The target is a HesB/YadR/YfhF-family protein from Ilyobacter.

Target sequence: MEISIEENVKKYLIKKEKMILEITYDDPKGCCTPYTPAVQVKAFKEYPNKNSYKSFQVDEFSVFLENSLLEENGFRVYSQVKLPFLPMVIEIEKL

Starting nanobody, numbered sequentially along the chain: QVQLQESGGGLVQPGGSLRLSCAASGTTVGDLAMGWYRQAPGKERELVASIYPSGLTKYAESVEGRFTISRDNVKNTLYLQMNSLKPEDTAMYYCRDLLTDSWGQGTQVTVSS

The predicted pose of the binder on its target:
């Protein structure tokens, strides 16, 4: 399992002290359609969820991964858009 | 640019204690996201502990409960208190400013009878 975090995203999250990432599928779109569920990522200072997700240490970050994603090759966490007046939009893609 | 200098390493018996210091210059240590890393021979450098401006701390599982990261803003110094040392803690220890990627030159810790 390979998980990479783009350097600008790391610096942003370190500044915000959000050192915990949660990677899941988006939930409501996958039901009953020929639709590929999209992966999503959320960042936290303190992990609020009580679950059985497997955790990984990725650089300075703790990454919690939904069980259905454990068979993926890997993920890349990035940001395409930097807007000076807005919080960074953190995005993710499967590798 | 932040300049970092580690000290306090040495030879210690299993079960012993050491306190590492990392003197910072060029900025105030309390404003930094900083970490201690270690590298044993033939292994990758690994995070041991980190501390953030808010006072948040995080530890590697292998050292939790034994090591304590702290800082002194008056002396502008980061510390790693290492208790209950084990032979597997033997490594070169480095301090790092996580945002500028500034590293110290390292201090050796050897745990052996």
């Amino acid at each position: 399992m390979e998980i990479s975090i783009e350097e600008n995203v790391k610096k942003y999250l370190i500044k915000k002290e959000k050192m915990i990432l949660e990677i899941t599928y988006d939930d409501p779109k996958g039901c009953c359609t020929p639709y590929t569920p999209a992966v999503q990522v959320k960042a936290f200072k303190e992990y609020p969820n009580k679950n059985s997700y497997k955790s990984f240490q990725v650089d300075e970050f703790s990454v919690f991964l939904e069980n259905s994603l454990l068979e993926e090759n890997g993920f890349r966490v990035y940001s395409q858009v930097k807007l000076p007046f807005l919080p960074m939009v953190i995005e993710i893609e499967k590798l | 640019q932040v300049q970092l200098q580690e000290s306090g390493g040495g030879l210690v018996q299993p079960g012993g204690s050491l306190r590492l210091s990392c003197a910072a210059s060029g900025t105030t240590v309390g404003d930094l996201a900083m970490g201690w890393y270690r590298q044993a021979p033939g292994k990758e450098r690994e995070l041991v502990a980190s501390i953030y401006p808010s006072g948040l701390t995080k530890y590697a599982e292998s050292v939790e409960g034994r090591f304590t990261i702290s800082r002194d803003n008056v002396k502008n110094t980061l510390y790693l208190q290492m208790n209950s040392l084990k032979p597997e803690d033997t490594a070169m220890y480095y301090c790092r400013d996580l945002l500028t990627d500034s590293w110290g030159q390292g201090t050796q810790v050897t745990v052996s009878s």

All structures and effects described here are computed predictions, not measurements.

Round 1 makes Leu56→Tyr in the binder's CDR2, where leucine rests against target Lys45. Against the starting design, it likely loses on binding by a wide margin. No reliable binding arrangement emerges, perhaps because the larger ring is hard to accommodate.

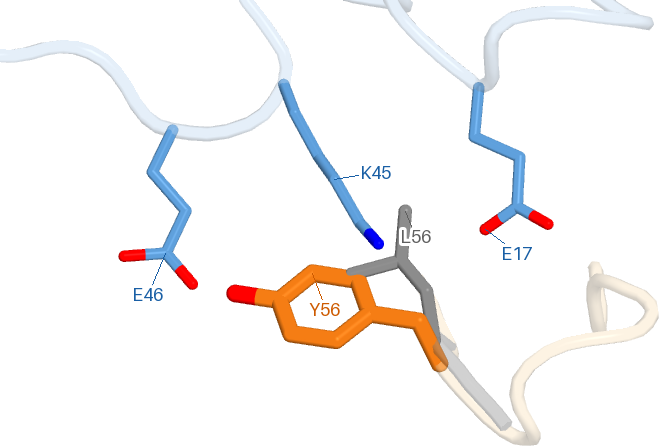
Leu56→Tyr overlaid on the earlier pose near target Glu17, Lys45 and Glu46, with the old side chain gray, the new one orange and target residues blue. Throughout, dashed lines are the polar contacts of just the one model drawn; the text goes by what most predictions agree on, which may be fewer bonds.

Round 2 combines Tyr52→Leu + Ser54→Met + Asp101→Trp. In CDR2, Tyr52 lies against target Glu17 and Met19, and Ser54 hydrogen-bonds to target Glu17 and Lys45. In CDR3, Asp101 forms a salt bridge with target Lys11, close to the like-charged Glu7. With these substitutions, binding would probably be severely compromised. The pose is uncertain, though neither methionine nor tryptophan could reproduce the polar pairings of the old side chains.

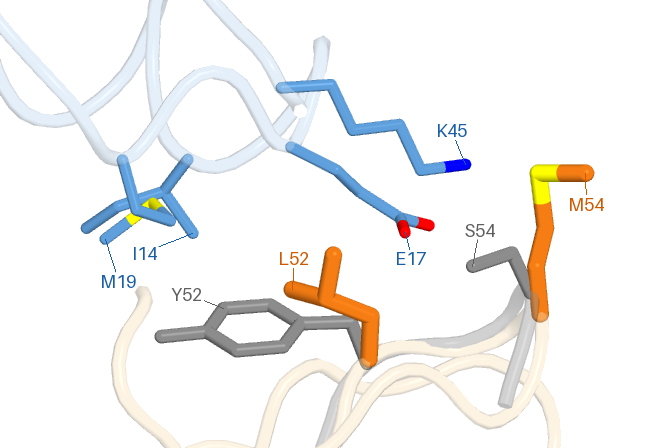
Tyr52→Leu + Ser54→Met overlaid on the earlier pose near target Ile14, Glu17, Met19 and Lys45.

Round 3 tries Tyr52→Thr + Leu99→Met + Asp101→Gly. Positions 52 and 101 start as before, while CDR3's Leu99 nestles against target Lys11, Ile14 and Lys15, its backbone hydrogen-bonding to Lys11. Predicted binding goes down sharply. The model cannot place this variant with confidence; lost ring packing and a looser CDR3 are both possible causes.

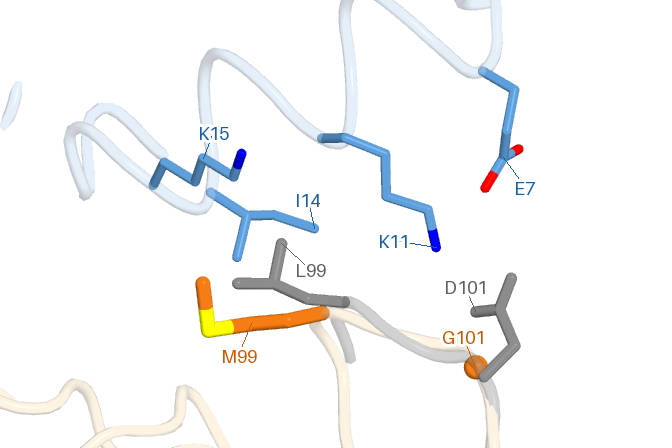
Leu99→Met + Asp101→Gly overlaid on the earlier pose near target Glu7, Lys11, Ile14 and Lys15.

Round 4 makes Tyr52→Phe, removing only the hydroxyl from the ring that meets target Glu17 and Met19. The variant is expected to surpass the starting design in binding, and becomes the best design so far. Phenylalanine keeps both contacts, suggesting that a plain nonpolar ring suits the methionine and the carbon stem of the glutamate. Elsewhere, binder Arg96 no longer sits close to the like-charged target Lys11, which may help, although hydrogen bonds from Ser54 to target Lys45 and from the Leu98 backbone to target Lys11 disappear.

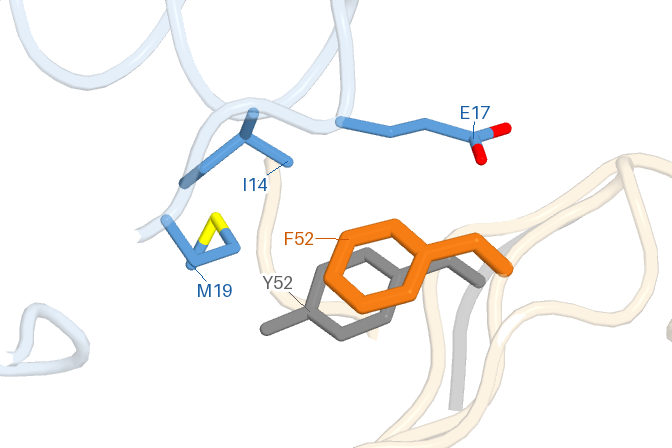
Tyr52→Phe beside target Ile14, Glu17 and Met19.

Round 5 adds Leu32→Ser + Arg96→Lys + Thr100→Ser. Leu32 in CDR1 and Thr100 in CDR3 have no lasting contact with the target, whereas Arg96 in CDR3 forms a salt bridge with target Glu60. Against the best design so far, this set likely wins on binding, and it is carried forward with Phe52. None of the new residues touches the target consistently, so the salt bridge appears dispensable. The contacts do not explain the gain, and no single substitution can be credited.

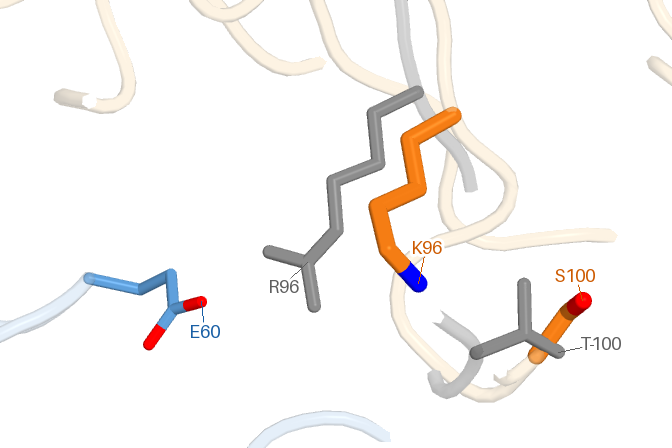
Arg96→Lys + Thr100→Ser, shown with target Glu60.

Round 6 tests Pro53→Tyr + Lys58→Asn + Leu98→Asn. In CDR2, Pro53 grazes target Glu17 and Lys58 hydrogen-bonds to the backbone of target Lys45; in CDR3, Leu98 leans on target Ile14. Binding would probably be much weaker than in the best design so far. No dependable pose is found, but short, polar asparagine plausibly lacks both lysine's reach and leucine's hydrophobic fit.

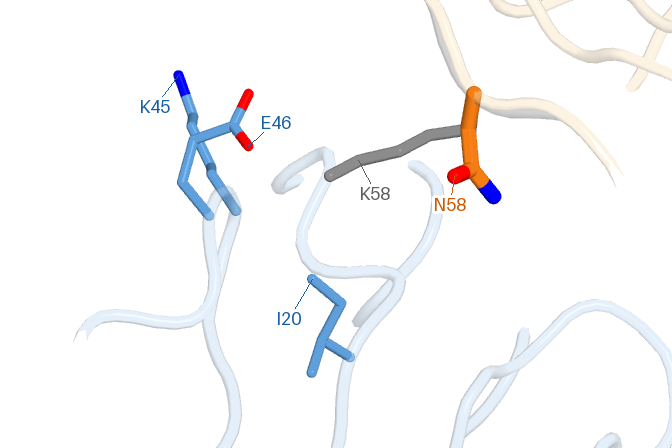
Lys58→Asn overlaid on the earlier pose near target Ile20, Lys45 and Glu46.

Round 7 introduces Ala33→Arg + Ser54→Thr + Leu99→Phe. Ala33 in CDR1 just brushes target Ile14, Ser54 hydrogen-bonds to target Glu17, and Leu99 covers target Lys11, Ile14 and Lys15. Predicted binding drops steeply, and the placement is unresolved. Every replacement is larger than the original, so crowding is a reasonable guess.

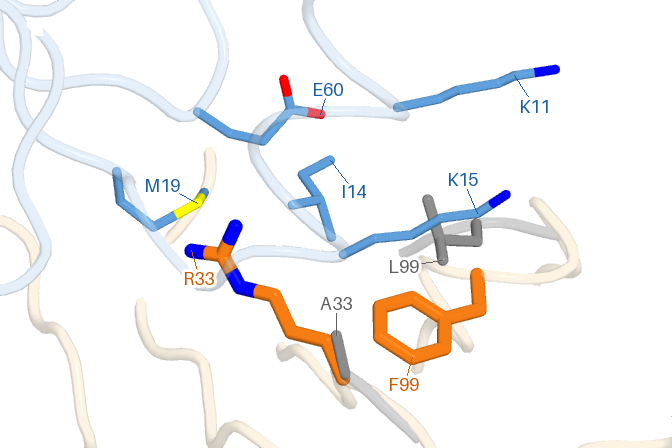
Leu99→Phe + Ala33→Arg overlaid on the earlier pose near target Lys11, Ile14, Lys15, Met19 and Glu60.

Round 8 applies Leu56→Tyr to the current design, where the leucine only skims target Glu17, Lys45 and Glu46. The variant is expected to fall short of the best design so far in binding. Tyrosine lies along target Lys45 and hydrogen-bonds to its backbone, and Ser54 regains its bond to that residue. Binder Lys58, however, gives up its own bond to that backbone and contacts target Met19 and Ser62 instead. The ring may displace a useful neighbor, so added contacts need not mean a better fit.

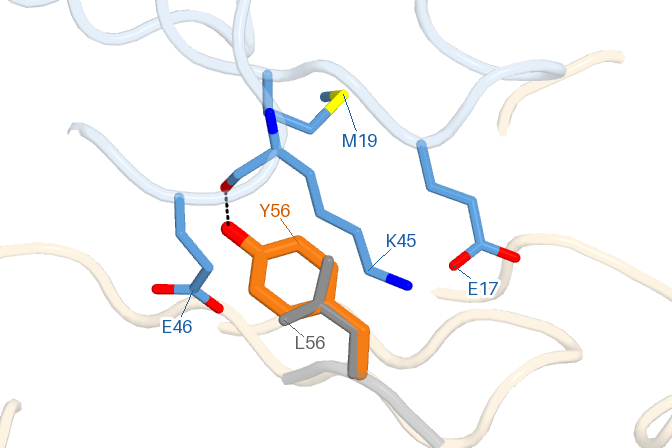
Leu56→Tyr among target Glu17, Met19, Lys45 and Glu46.

Round 9 combines Pro53→Asn + Ser54→His + Leu99→Ile. The CDR2 pair adjoins target Glu17, and Leu99 sits on the target helix bearing Lys11, Ile14 and Lys15. Against the best design so far, the combination likely loses heavily on binding. With no trustworthy pose, a reshaped CDR2 cannot be told apart from a poor fit of isoleucine's different branching.

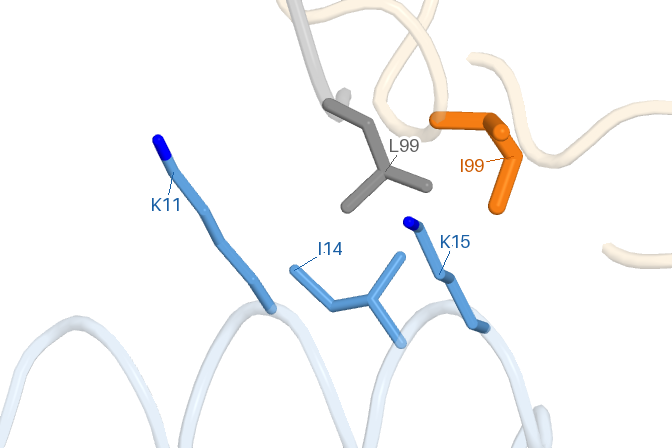
Leu99→Ile beside target Lys11, Ile14 and Lys15.

Round 10 makes Pro53→Glu alone, at a position in light contact with target Glu17. Binding would probably be badly compromised. Yet the glutamate forms a salt bridge with target Lys15, and binder Lys96 gains one with target Glu60, while binder Asp101 approaches the like-charged target Glu7. That repulsion, or the loss of proline's restraint on the loop, may outweigh the new pairings.

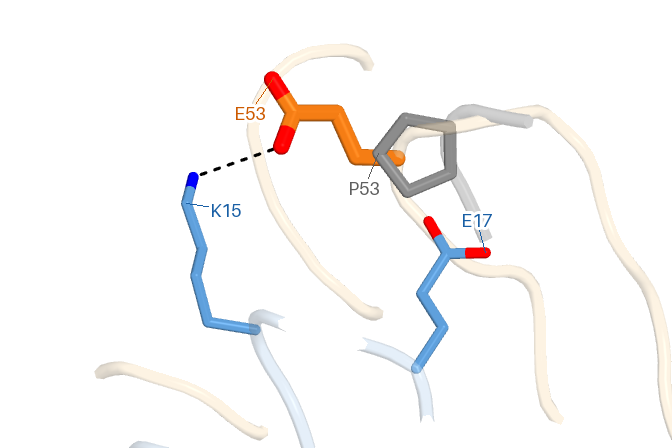
Pro53→Glu with target Lys15 and Glu17.

Round 11 tries Leu56→Glu + Lys58→Phe + Leu98→Phe. Leu56 borders target Glu17, Lys45 and Glu46, Lys58 bonds to the target's Lys45 backbone, and Leu98 meets target Ile14. Predicted binding goes far down, with no convincing pose. Phe58 cannot donate lysine's side-chain hydrogen bond, and Glu56 would bring negative charge near the target's glutamates; either could contribute.

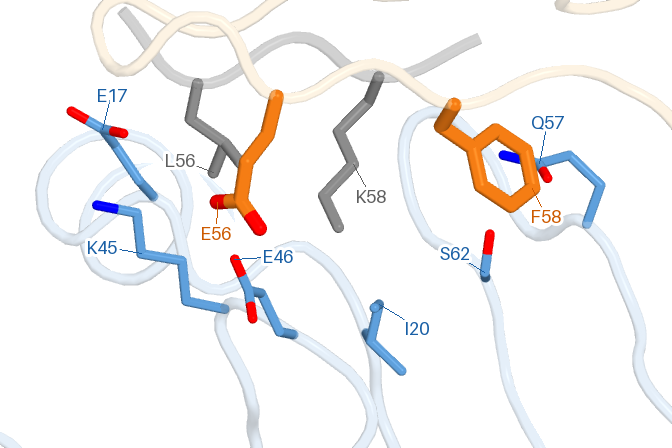
Lys58→Phe + Leu56→Glu near target Glu17, Ile20, Lys45 and Glu46.

Round 12 makes Leu99→Arg, changing only the residue set against target Lys11, Ile14 and Lys15. The variant is expected to bind far less well than the best design so far. Its pose is undetermined, but the chemistry suggests a reason: a positive charge between lysines replaces a compact hydrophobic group suited to isoleucine and the lysines' carbon chains.

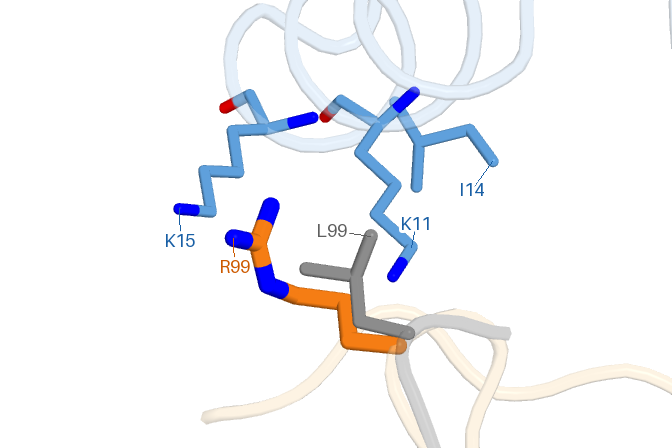
Leu99→Arg overlaid on the earlier pose near target Lys11, Ile14 and Lys15.

Round 13 joins Leu56→Tyr + Leu98→Val + Leu99→Gln. Leu56 lies at the edge of target Glu17, Lys45 and Glu46, while both CDR3 leucines touch target Ile14. Against the best design so far, this likely loses on binding by a large margin, and no clear arrangement emerges. Tyr56 is already unfavorable alone, and a shorter Val98 and polar Gln99 may also weaken the hydrophobic patch.

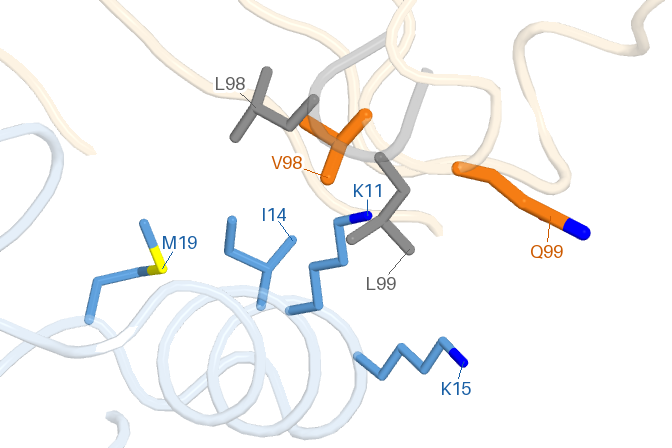
Leu99→Gln + Leu98→Val overlaid on the earlier pose near target Lys11, Ile14, Lys15 and Met19.

Round 14 makes Leu56→Asp, again where leucine lightly touches target Glu17, Lys45 and Glu46. Binding would probably suffer greatly. Aspartate forms a salt bridge with target Lys45 but also sits close to target Glu17. Repulsion and the cost of shedding water may exceed what the bridge returns.

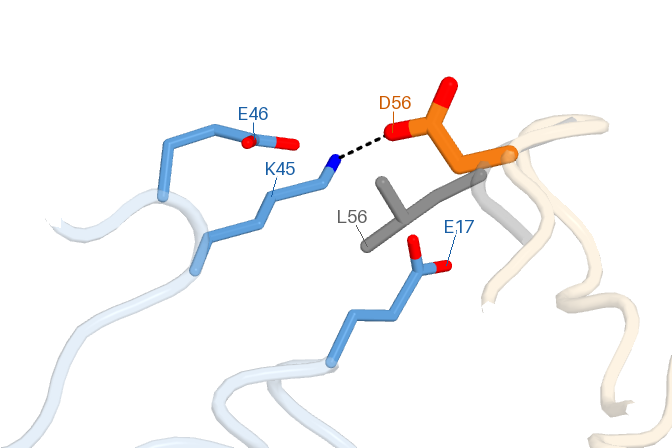
Leu56→Asp among target Glu17, Lys45 and Glu46.

Round 15 changes CDR2 with Pro53→Thr + Ser54→Tyr + Lys58→Gln. Pro53 and Ser54 face target Glu17, and Lys58 reaches the backbone of target Lys45. Predicted binding falls markedly. The model settles on no firm pose, possibly because the loop's shape and its hydrogen-bonding side chains change together.

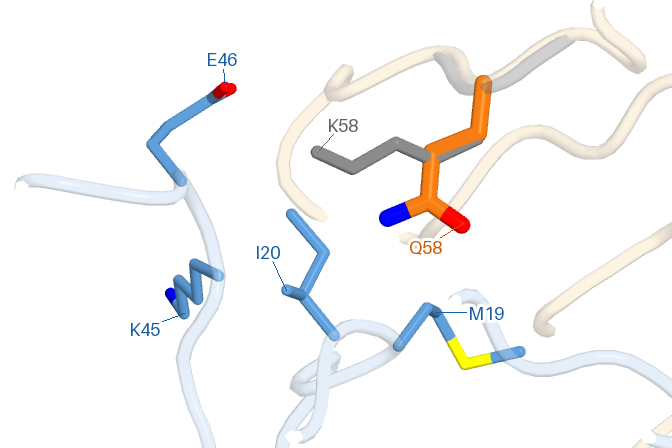
Lys58→Gln overlaid on the earlier pose near target Met19, Ile20, Lys45 and Glu46.

Round 16 tests Phe52→Arg + Leu56→Phe + Leu99→Pro. Phe52 rests on target Glu17 and Met19, Leu56 skirts target Glu17, Lys45 and Glu46, and Leu99 lies on the target helix. The variant is expected to fall well short of the best design so far in binding. Its placement is unclear, but arginine removes the ring beside target Met19, and proline could distort CDR3.

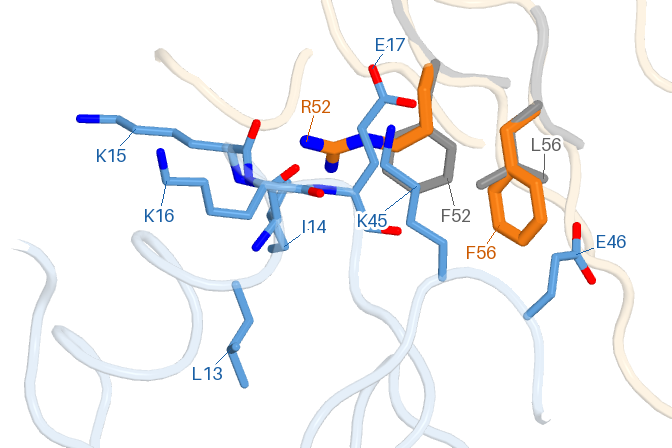
Phe52→Arg + Leu56→Phe overlaid on the earlier pose near target Ile14, Glu17, Lys45 and Glu46.

The best design overall comes from round 5 and carries Leu32→Ser + Tyr52→Phe + Arg96→Lys + Thr100→Ser. It is predicted to bind far better than the starting nanobody, with moderate confidence in the modelled interface.

Final sequence: QVQLQESGGGLVQPGGSLRLSCAASGTTVGDSAMGWYRQAPGKERELVASIFPSGLTKYAESVEGRFTISRDNVKNTLYLQMNSLKPEDTAMYYCKDLLSDSWGQGTQVTVSS

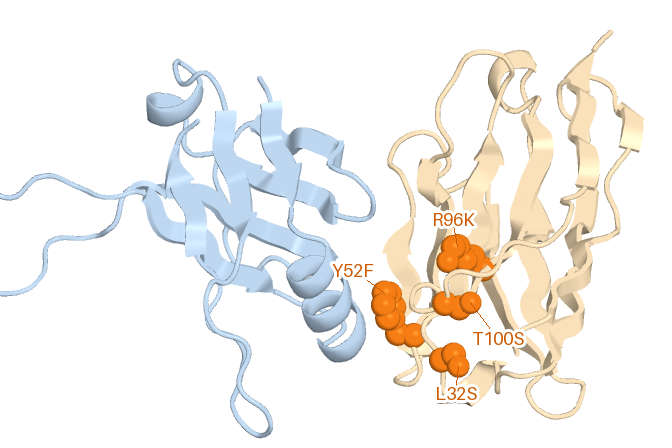
The whole final complex, with the target pale blue, the binder pale orange and side chains that differ from the start as orange spheres.

For this target, the predictions favor a nonpolar ring at binder position 52 against target Glu17 and Met19, with Leu98 on target Ile14 and Leu99 across target Lys11, Ile14 and Lys15. They retain a small hydrogen-bonding Ser54 for target Glu17 and a long Lys58 for the backbone of target Lys45, although positions 54, 58 and 98 change only in combinations. Framework residues Tyr37, which hydrogen-bonds to target Glu60, and Leu47, which lies against it, complete the interface but are never varied.

The predictions also favor keeping Pro53 and Leu56, light as their contacts are. They argue against acidic residues at either position, tyrosine at 56 and arginine at 99. A new salt bridge is a poor guide here: the modelled interface seems to depend more on well-fitted hydrophobic side chains and an undisturbed CDR2.